Student: Which surface of the target, an ASCH domain-containing protein from a marine sediment metagenome, does this 92-residue minibinder cover?

The target sequence: MKEHPILFSAEMVKAILEGRKTMTRRIIKPQPDNQLTGYSLLGTHCWRDENLNLDEIPYGNYTACPYGQVGDRLWVRETWAIIKENDNVCIYDMSQNSGLFFKADNPTSPKVGKWRPSIFMPRWASRIDKIIALLRVERLLDISEADAKAEGFNSIDEFLTYWNILNKKRGYGTDINPWNWVIGW

The starting binder: MEDVDKLSEQELRGKLIFAFDEVMEDEGVTQEEAQELLKNPEAYEALKKILKLTNMAEVGDPNFDESEAEALMEKLKKLLEEYRKRKEAEES

A model of the two together, with the target as the first chain:
Amino acid sequence: MKEHPILFSAEMVKAILEGRKTMTRRIIKPQPDNQLTGYSLLGTHCWRDENLNLDEIPYGNYTACPYGQVGDRLWVRETWAIIKENDNVCIYDMSQNSGLFFKADNPTSPKVGKWRPSIFMPRWASRIDKIIALLRVERLLDISEADAKAEGFNSIDEFLTYWNILNKKRGYGTDINPWNWVIGW
Amino acid sequence: MEDVDKLSEQELRGKLIFAFDEVMEDEGVTQEEAQELLKNPEAYEALKKILKLTNMAEVGDPNFDESEAEALMEKLKKLLEEYRKRKEAEES
């Protein structure tokens, strides 16, 4: 069993902790330029770029899911802080630290130190682990009502509105209907 | 955790594409922008160093340099801004 980090915003972390969110969609990059089938089939790897000879892909267009496979462990990286008095201490050396704060908890204590970005959160500071139970490849607009609820939303429309807030300026709005890794736990 | 220096070029490029999206999430980087910016050796090396730093942070490596990490993040933001300014000028 392998472990893989996965980043979530404070809002999504809150949904996970409340038990509302059991699924997430992550844009496939680069986006496939053909109709996608069997994307995770056989587990054969080939990263696509414009110079890749398609004859080198034995079973069609494959790329590895960067978040792993069913049965792998995801550990969540989120925006975090330590107690303010320790902001100048080297905490990345595995020192025990009981003064953790997480942005998702909306702490109001004056002891909260500087907010540190999720991408540099150490494994020892992560509080959320999930085992991947589901891995699929789907176009965005194929989302079902059940999946929208699993994403932590009340409806498909609510999910797609939120999707556009996050992704439209990135060029992956609902009008593009992008392919996604669909990861469930 | 895999050693970045031992990855094949294809594996490394794949990891850099996904890392770029996470590192630059607030900047709204498009797929075209990421692909074009990764052709810039300065951006490529900066993102590669950031990937190494994310691995060091993950395991609690005492040599992790938070100031270096912040500087590299700012460098990528600056390179993206410069790229966007050039594209805007070319389209005007």

Tutor: Mostly loops. The target offers a hydrophobic patch of Tyr92, Ile119 and Phe120, along with basic residues including Lys29, Arg77, Lys114, Arg116 and Arg170. Every structure and effect here comes from a model's prediction of the interface, with nothing measured in a lab.

Student: What happens with p.Gln10Tyr and p.Gln31Glu together?

Tutor: Binder Gln10, in helix 1, has no stable target contact. Binder Gln31, in helix 2, rests against target Pro30 and Tyr172, hydrogen bonding to that tyrosine and to the backbone of the target's own Gln31. The pair is predicted to boost binding and becomes the baseline. Tyr10 makes no lasting contact, Glu31 keeps only a hydrogen bond to Tyr172, and binder Phe18 trades target Lys29 for Tyr67. An acid may suit this basic surface, but neither mutation can be credited alone.

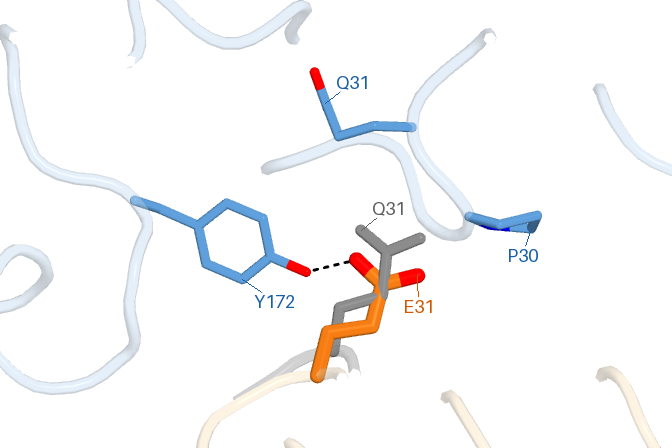
The p.Gln31Glu site with target Pro30, Gln31 and Tyr172, showing the old side chain in gray, the new in orange and target residues in blue. Dashes in these pictures mark polar contacts in a single prediction; some don't hold up in repeat predictions, and the text doesn't count them.

Student: And p.Phe18Tyr?

Tutor: Binder Phe18, in helix 1, lies against target Pro66 and Tyr67. This variant is a better predicted binder and is carried forward. Tyr18 touches target Lys29 and Pro66 and hydrogen bonds to the Lys29 backbone and Trp181, while binder Ile17 also meets Lys29. The hydroxyl probably adds polar anchoring while preserving the ring's packing.

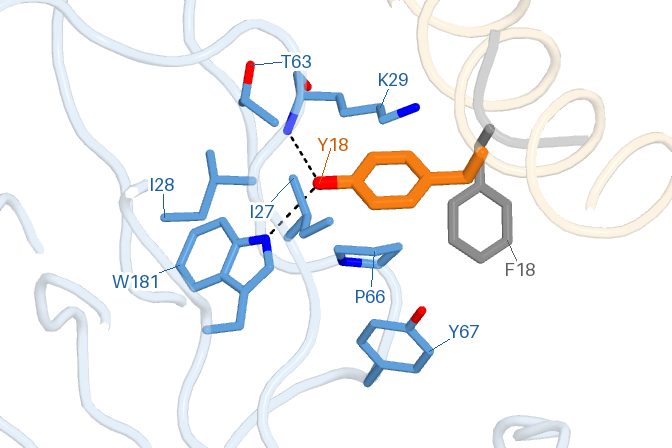
The p.Phe18Tyr site with target residues including Lys29, Pro66, Tyr67 and Trp181.

Student: What about p.Ile17Leu with p.Gly60Asp?

Tutor: In the binder, helix 1's Ile17 leans on target Lys29, and loop residue Gly60 grazes target Tyr92. The variant scores below the baseline and is dropped. Leu17 reaches target Lys29 and Pro30, and Asp60 lies against target Tyr92 and Trp124. The added contacts don't explain the decline, though losing glycine's flexibility might.

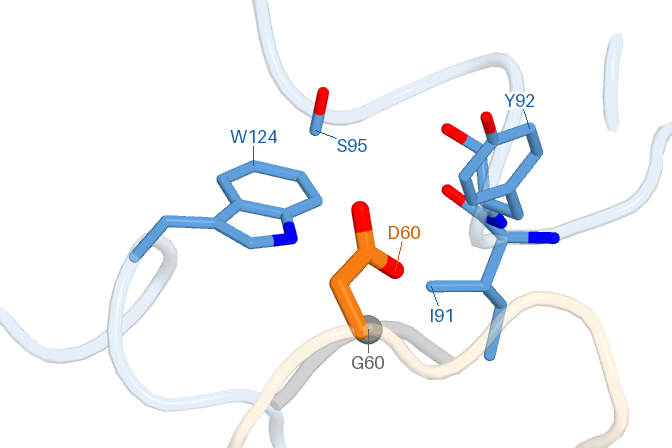
The p.Gly60Asp site with target Ile91, Tyr92, Ser95 and Trp124.

Student: How does p.Ala69Asp fare?

Tutor: Binder Ala69, in helix 4, sits against target Phe120. The variant is far less likely to bind, by the model, so alanine stays. The binder cannot be placed reliably, leaving its new contacts unknown. Burying a charge against a hydrophobic ring is a plausible cause.

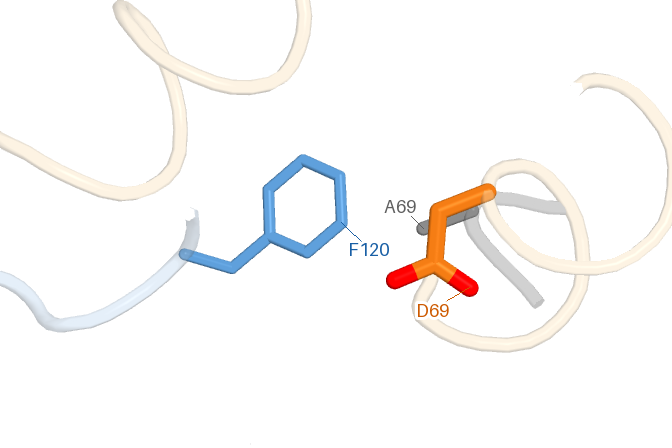
The p.Ala69Asp site with target Phe120.

Student: What does p.Glu66Val do?

Tutor: Binder Glu66, in helix 4, forms salt bridges with target Lys114 and Arg116. The mutation is predicted to diminish binding and is not kept. Valine finds no consistent partner, presumably because a short, uncharged side chain cannot replace those ionic pairings.

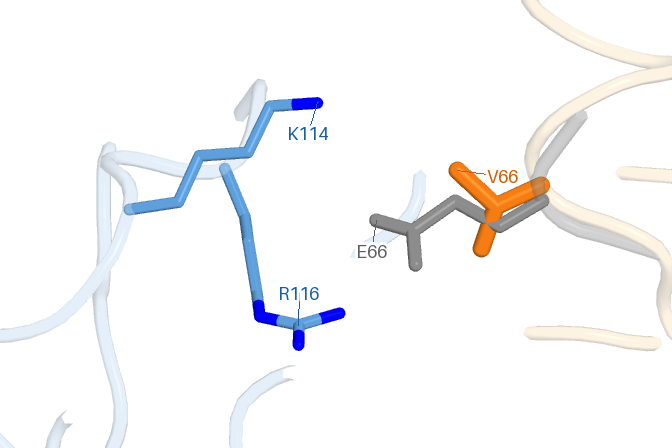
The p.Glu66Val site with target Lys114 and Arg116.

Student: And p.Asp21His?

Tutor: Binder Asp21, in helix 1, rests on target Lys29 and forms salt bridges with it and Arg170. Histidine is disfavored by the calculation, so aspartate remains. His21 touches and hydrogen bonds to Lys29, but the salt bridges vanish, suggesting that negative charge matters here.

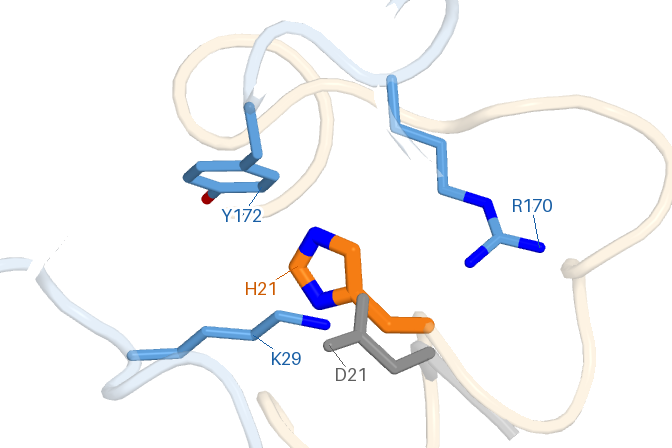
The p.Asp21His site with target Lys29, Arg170 and Tyr172.

Student: What comes of combining p.Glu31Asp and p.Ala57Trp?

Tutor: Binder Glu31 hydrogen bonds to target Tyr172, and binder Ala57, in helix 3, nestles against target Tyr92 and Phe120. This is a much poorer predicted binder, and both mutations are discarded. No trustworthy arrangement of the complex emerges. Tryptophan may crowd the aromatic patch, or the shorter aspartate may fall short of its partner; their effects cannot be separated.

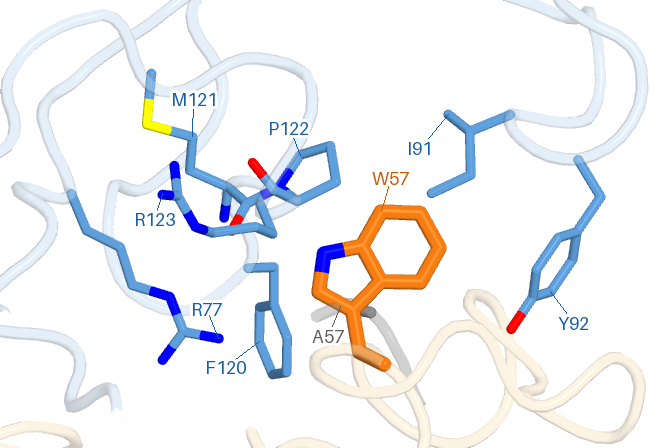
The p.Ala57Trp site with target residues including Arg77, Tyr92, Phe120 and Arg123.

Student: How about p.Thr54Lys?

Tutor: Binder Thr54, in helix 3, contacts target Ile119 and Phe120, and its backbone hydrogen bonds to target Arg77. Lysine is favored by the calculation and joins the baseline. It keeps those interactions, despite bringing a positive charge near Arg77. Elsewhere, binder Glu22 meets target Ile119, and the backbones of binder Glu25 and Asp26 hydrogen bond to target Arg170 and Lys169, respectively. Lysine's long hydrocarbon stem may suit the patch and help the binder settle.

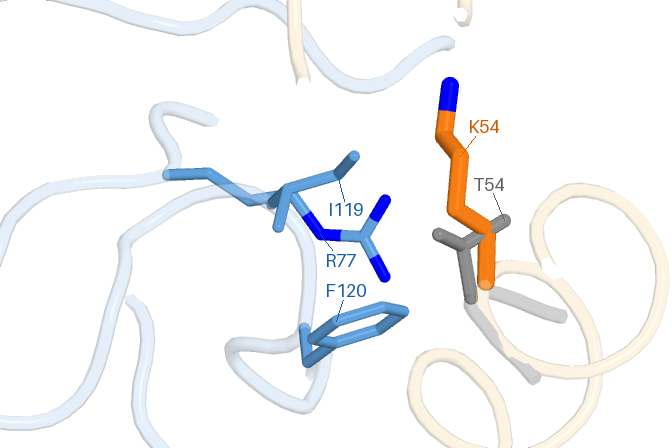
The p.Thr54Lys site with target Arg77, Ile119 and Phe120.

Student: What is the effect of p.Glu27Phe?

Tutor: Binder Glu27, in a loop, only brushes target Lys169. The variant is less likely to bind, by the model, and is set aside. Phe27 is just as peripheral, so the contacts offer no clear explanation. Losing an acid near a basic surface could contribute.

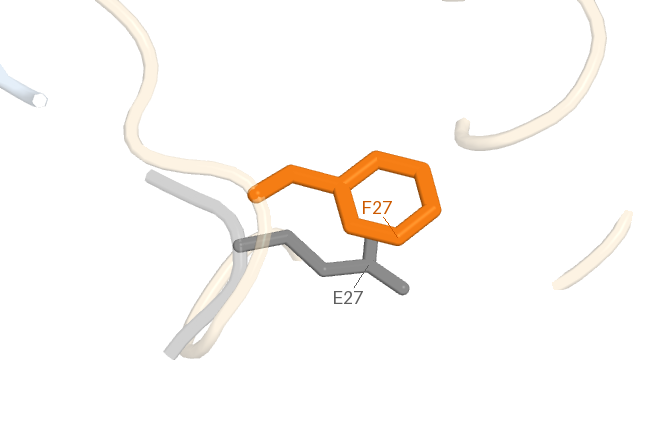
The p.Glu27Phe site, with no target residue near enough to draw.

Student: And p.Ser67Asn?

Tutor: Binder Ser67, in helix 4, has no regular partner on the target. Predicted binding is essentially unchanged, and serine stays. Asparagine has no partner either, which probably explains the indifference.

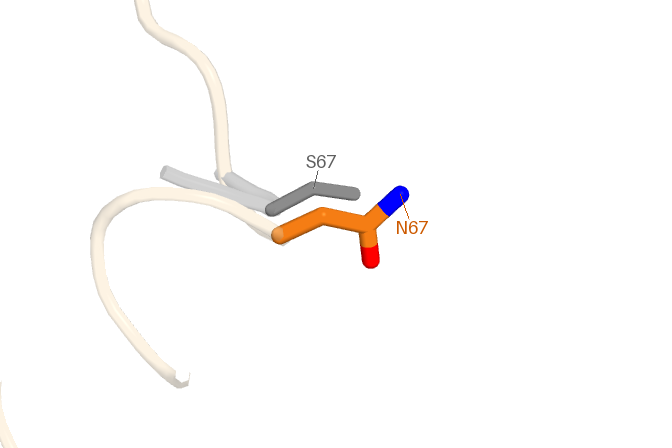
The p.Ser67Asn site, with no target residue in drawing range.

Student: What about p.Glu88Ala?

Tutor: Binder Glu88, late in helix 4, makes no sustained contact with the target. The variant scores about level with the baseline and is not adopted. Ala88 also makes none, so this charge seems dispensable to the interface.

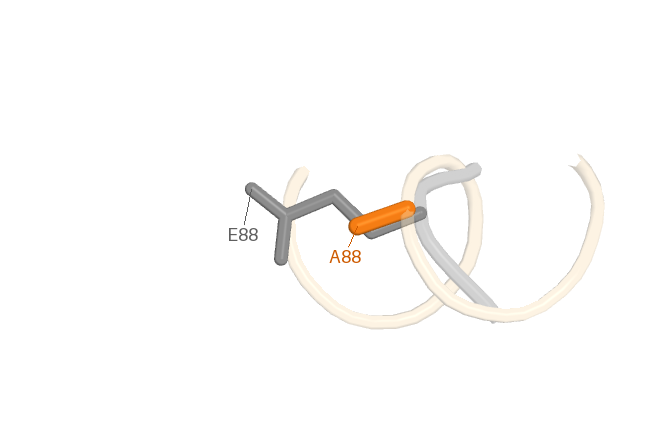
The p.Glu88Ala site, with no target residue close enough to show.

Student: How does p.Glu58Ile turn out?

Tutor: Binder Glu58, in helix 3, lies against target Trp75 and shares a backbone-to-backbone hydrogen bond with target Arg123. The mutation is predicted to diminish binding sharply and is rejected. Ile58 retains both interactions and also touches target Arg77. However, the backbones of binder Glu25, Asp26 and Lys54 lose their hydrogen bonds to target Arg170, Lys169 and Arg77. Replacing an acid with a branched hydrophobic residue among arginines may shift the whole binder.

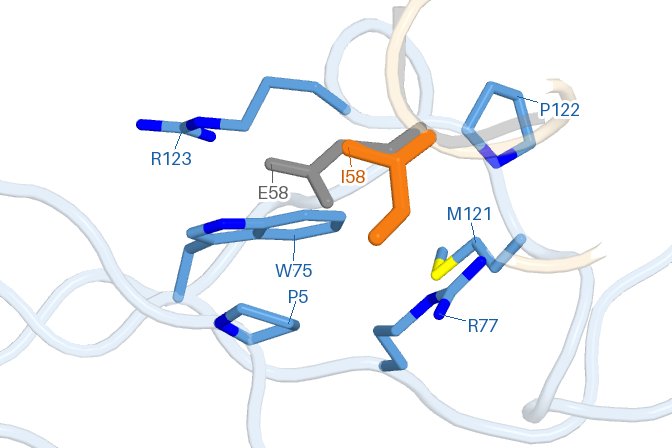
The p.Glu58Ile site with target residues including Trp75, Arg77 and Arg123.

Student: What happens with p.Tyr18Trp?

Tutor: In the current baseline, binder Tyr18 touches target Lys29 and Pro66 and hydrogen bonds to the Lys29 backbone. Tryptophan gives a poorer predicted binder, so tyrosine is retained. Trp18 preserves the packing but lacks the hydrogen bond. Phenylalanine lacks it too, which points to the hydroxyl as more useful than ring size.

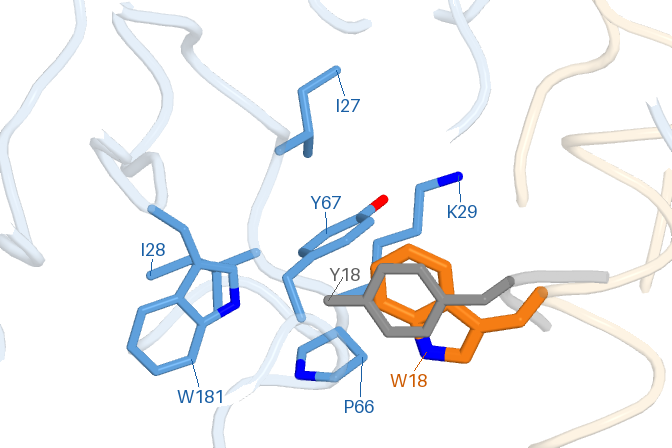
The p.Tyr18Trp site with target residues including Lys29, Pro66, Tyr67 and Trp181.

Student: And p.Glu9Asp?

Tutor: Binder Glu9, in helix 1, has no persistent target contact. The calculation shows no real preference, and the baseline stands. Asp9 also lacks a partner, although binder Pro62 now touches target Asp93. Shortening an acid outside the interface probably matters little.

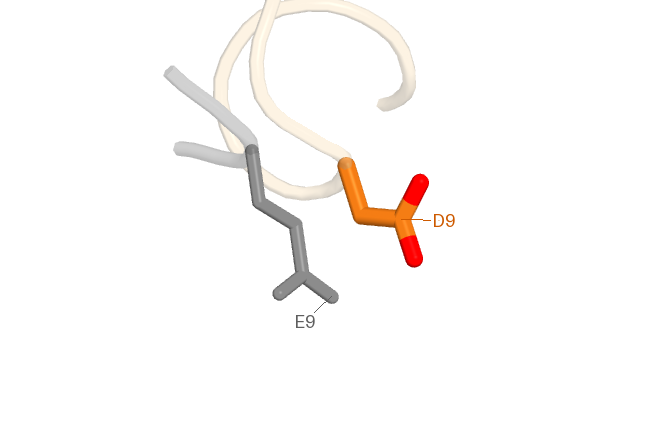
The p.Glu9Asp site, with no target residue near enough to appear.

Student: What do p.Phe64Met and p.Glu66Phe do together?

Tutor: Binder Phe64, in a loop, presses on target Tyr92 and Phe120, while binder Glu66 pairs with target Lys114 and Arg116. The variant scores below the baseline and is left behind. Met64 holds only Phe120, and Phe66 exchanges the salt bridges for contact with target Ile91 and Phe120. Binder Lys54 gains packing against target Arg77, but binder Glu22, Glu25 and Glu31 lose their respective links to target Ile119, Arg170 and Pro30. Losing the salt bridges probably contributes, as with valine, though methionine's share is unknown.

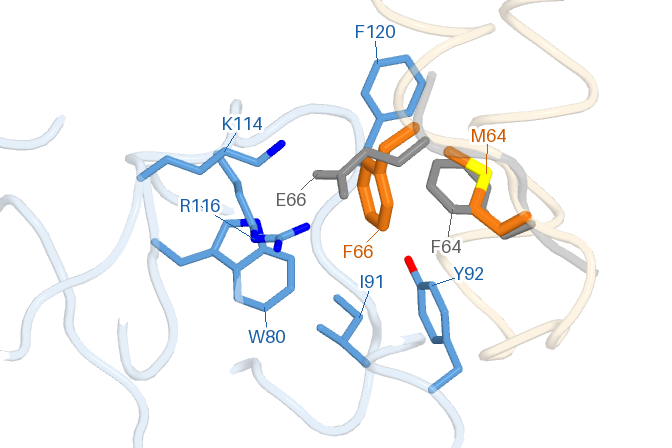
The p.Phe64Met and p.Glu66Phe sites with target residues including Ile91, Tyr92, Lys114, Arg116 and Phe120.

Student: Which design comes out best overall?

Tutor: The one carrying p.Gln10Tyr, p.Phe18Tyr, p.Gln31Glu and p.Thr54Lys. It is a far better predicted binder than the starting design, and its interface is modelled with confidence.

Its sequence: MEDVDKLSEYELRGKLIYAFDEVMEDEGVTEEEAQELLKNPEAYEALKKILKLKNMAEVGDPNFDESEAEALMEKLKKLLEEYRKRKEAEES

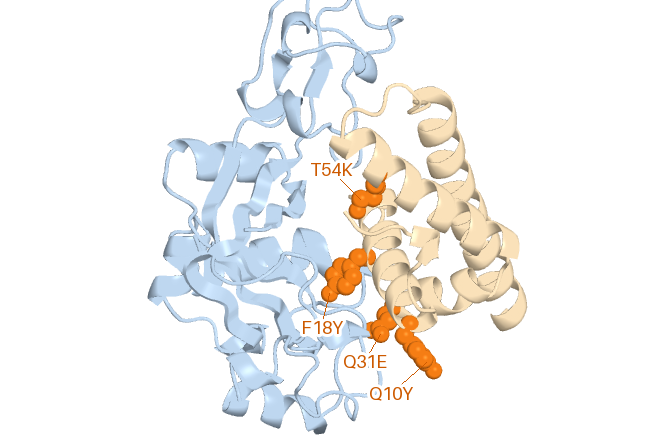
The whole final complex, with the target in pale blue, the binder in pale orange and side chains that differ from the start as orange spheres.

Student: So what does this target want from a binder?

Tutor: The predictions favor close nonpolar packing over the target's Tyr92, Ile119 and Phe120 patch. The binder supplies it through Ile50, Leu53, Phe64, Met73 and the small Ala57 and Ala69, with lysine preferred to threonine at position 54. Several of these are supported by modelled contacts alone.

Around that patch, the predictions favor acids facing basic residues: binder Asp21 for target Lys29 and Arg170, binder Glu66 for target Lys114 and Arg116, and binder Glu58 beside target Trp75 and Arg123. Binder Glu70 also pairs with target Lys114, and binder Glu31 hydrogen bonds to target Tyr172. At binder position 18, they favor tyrosine, which combines ring packing with a hydrogen bond to the target's Lys29 backbone.

By the same calculations, the binder should avoid aspartate at 69, hydrophobic replacements for the acids at 27, 58 and 66, histidine at 21 and tryptophan at 18. Bulk at 57 is also suspect, although that evidence comes only from a paired change.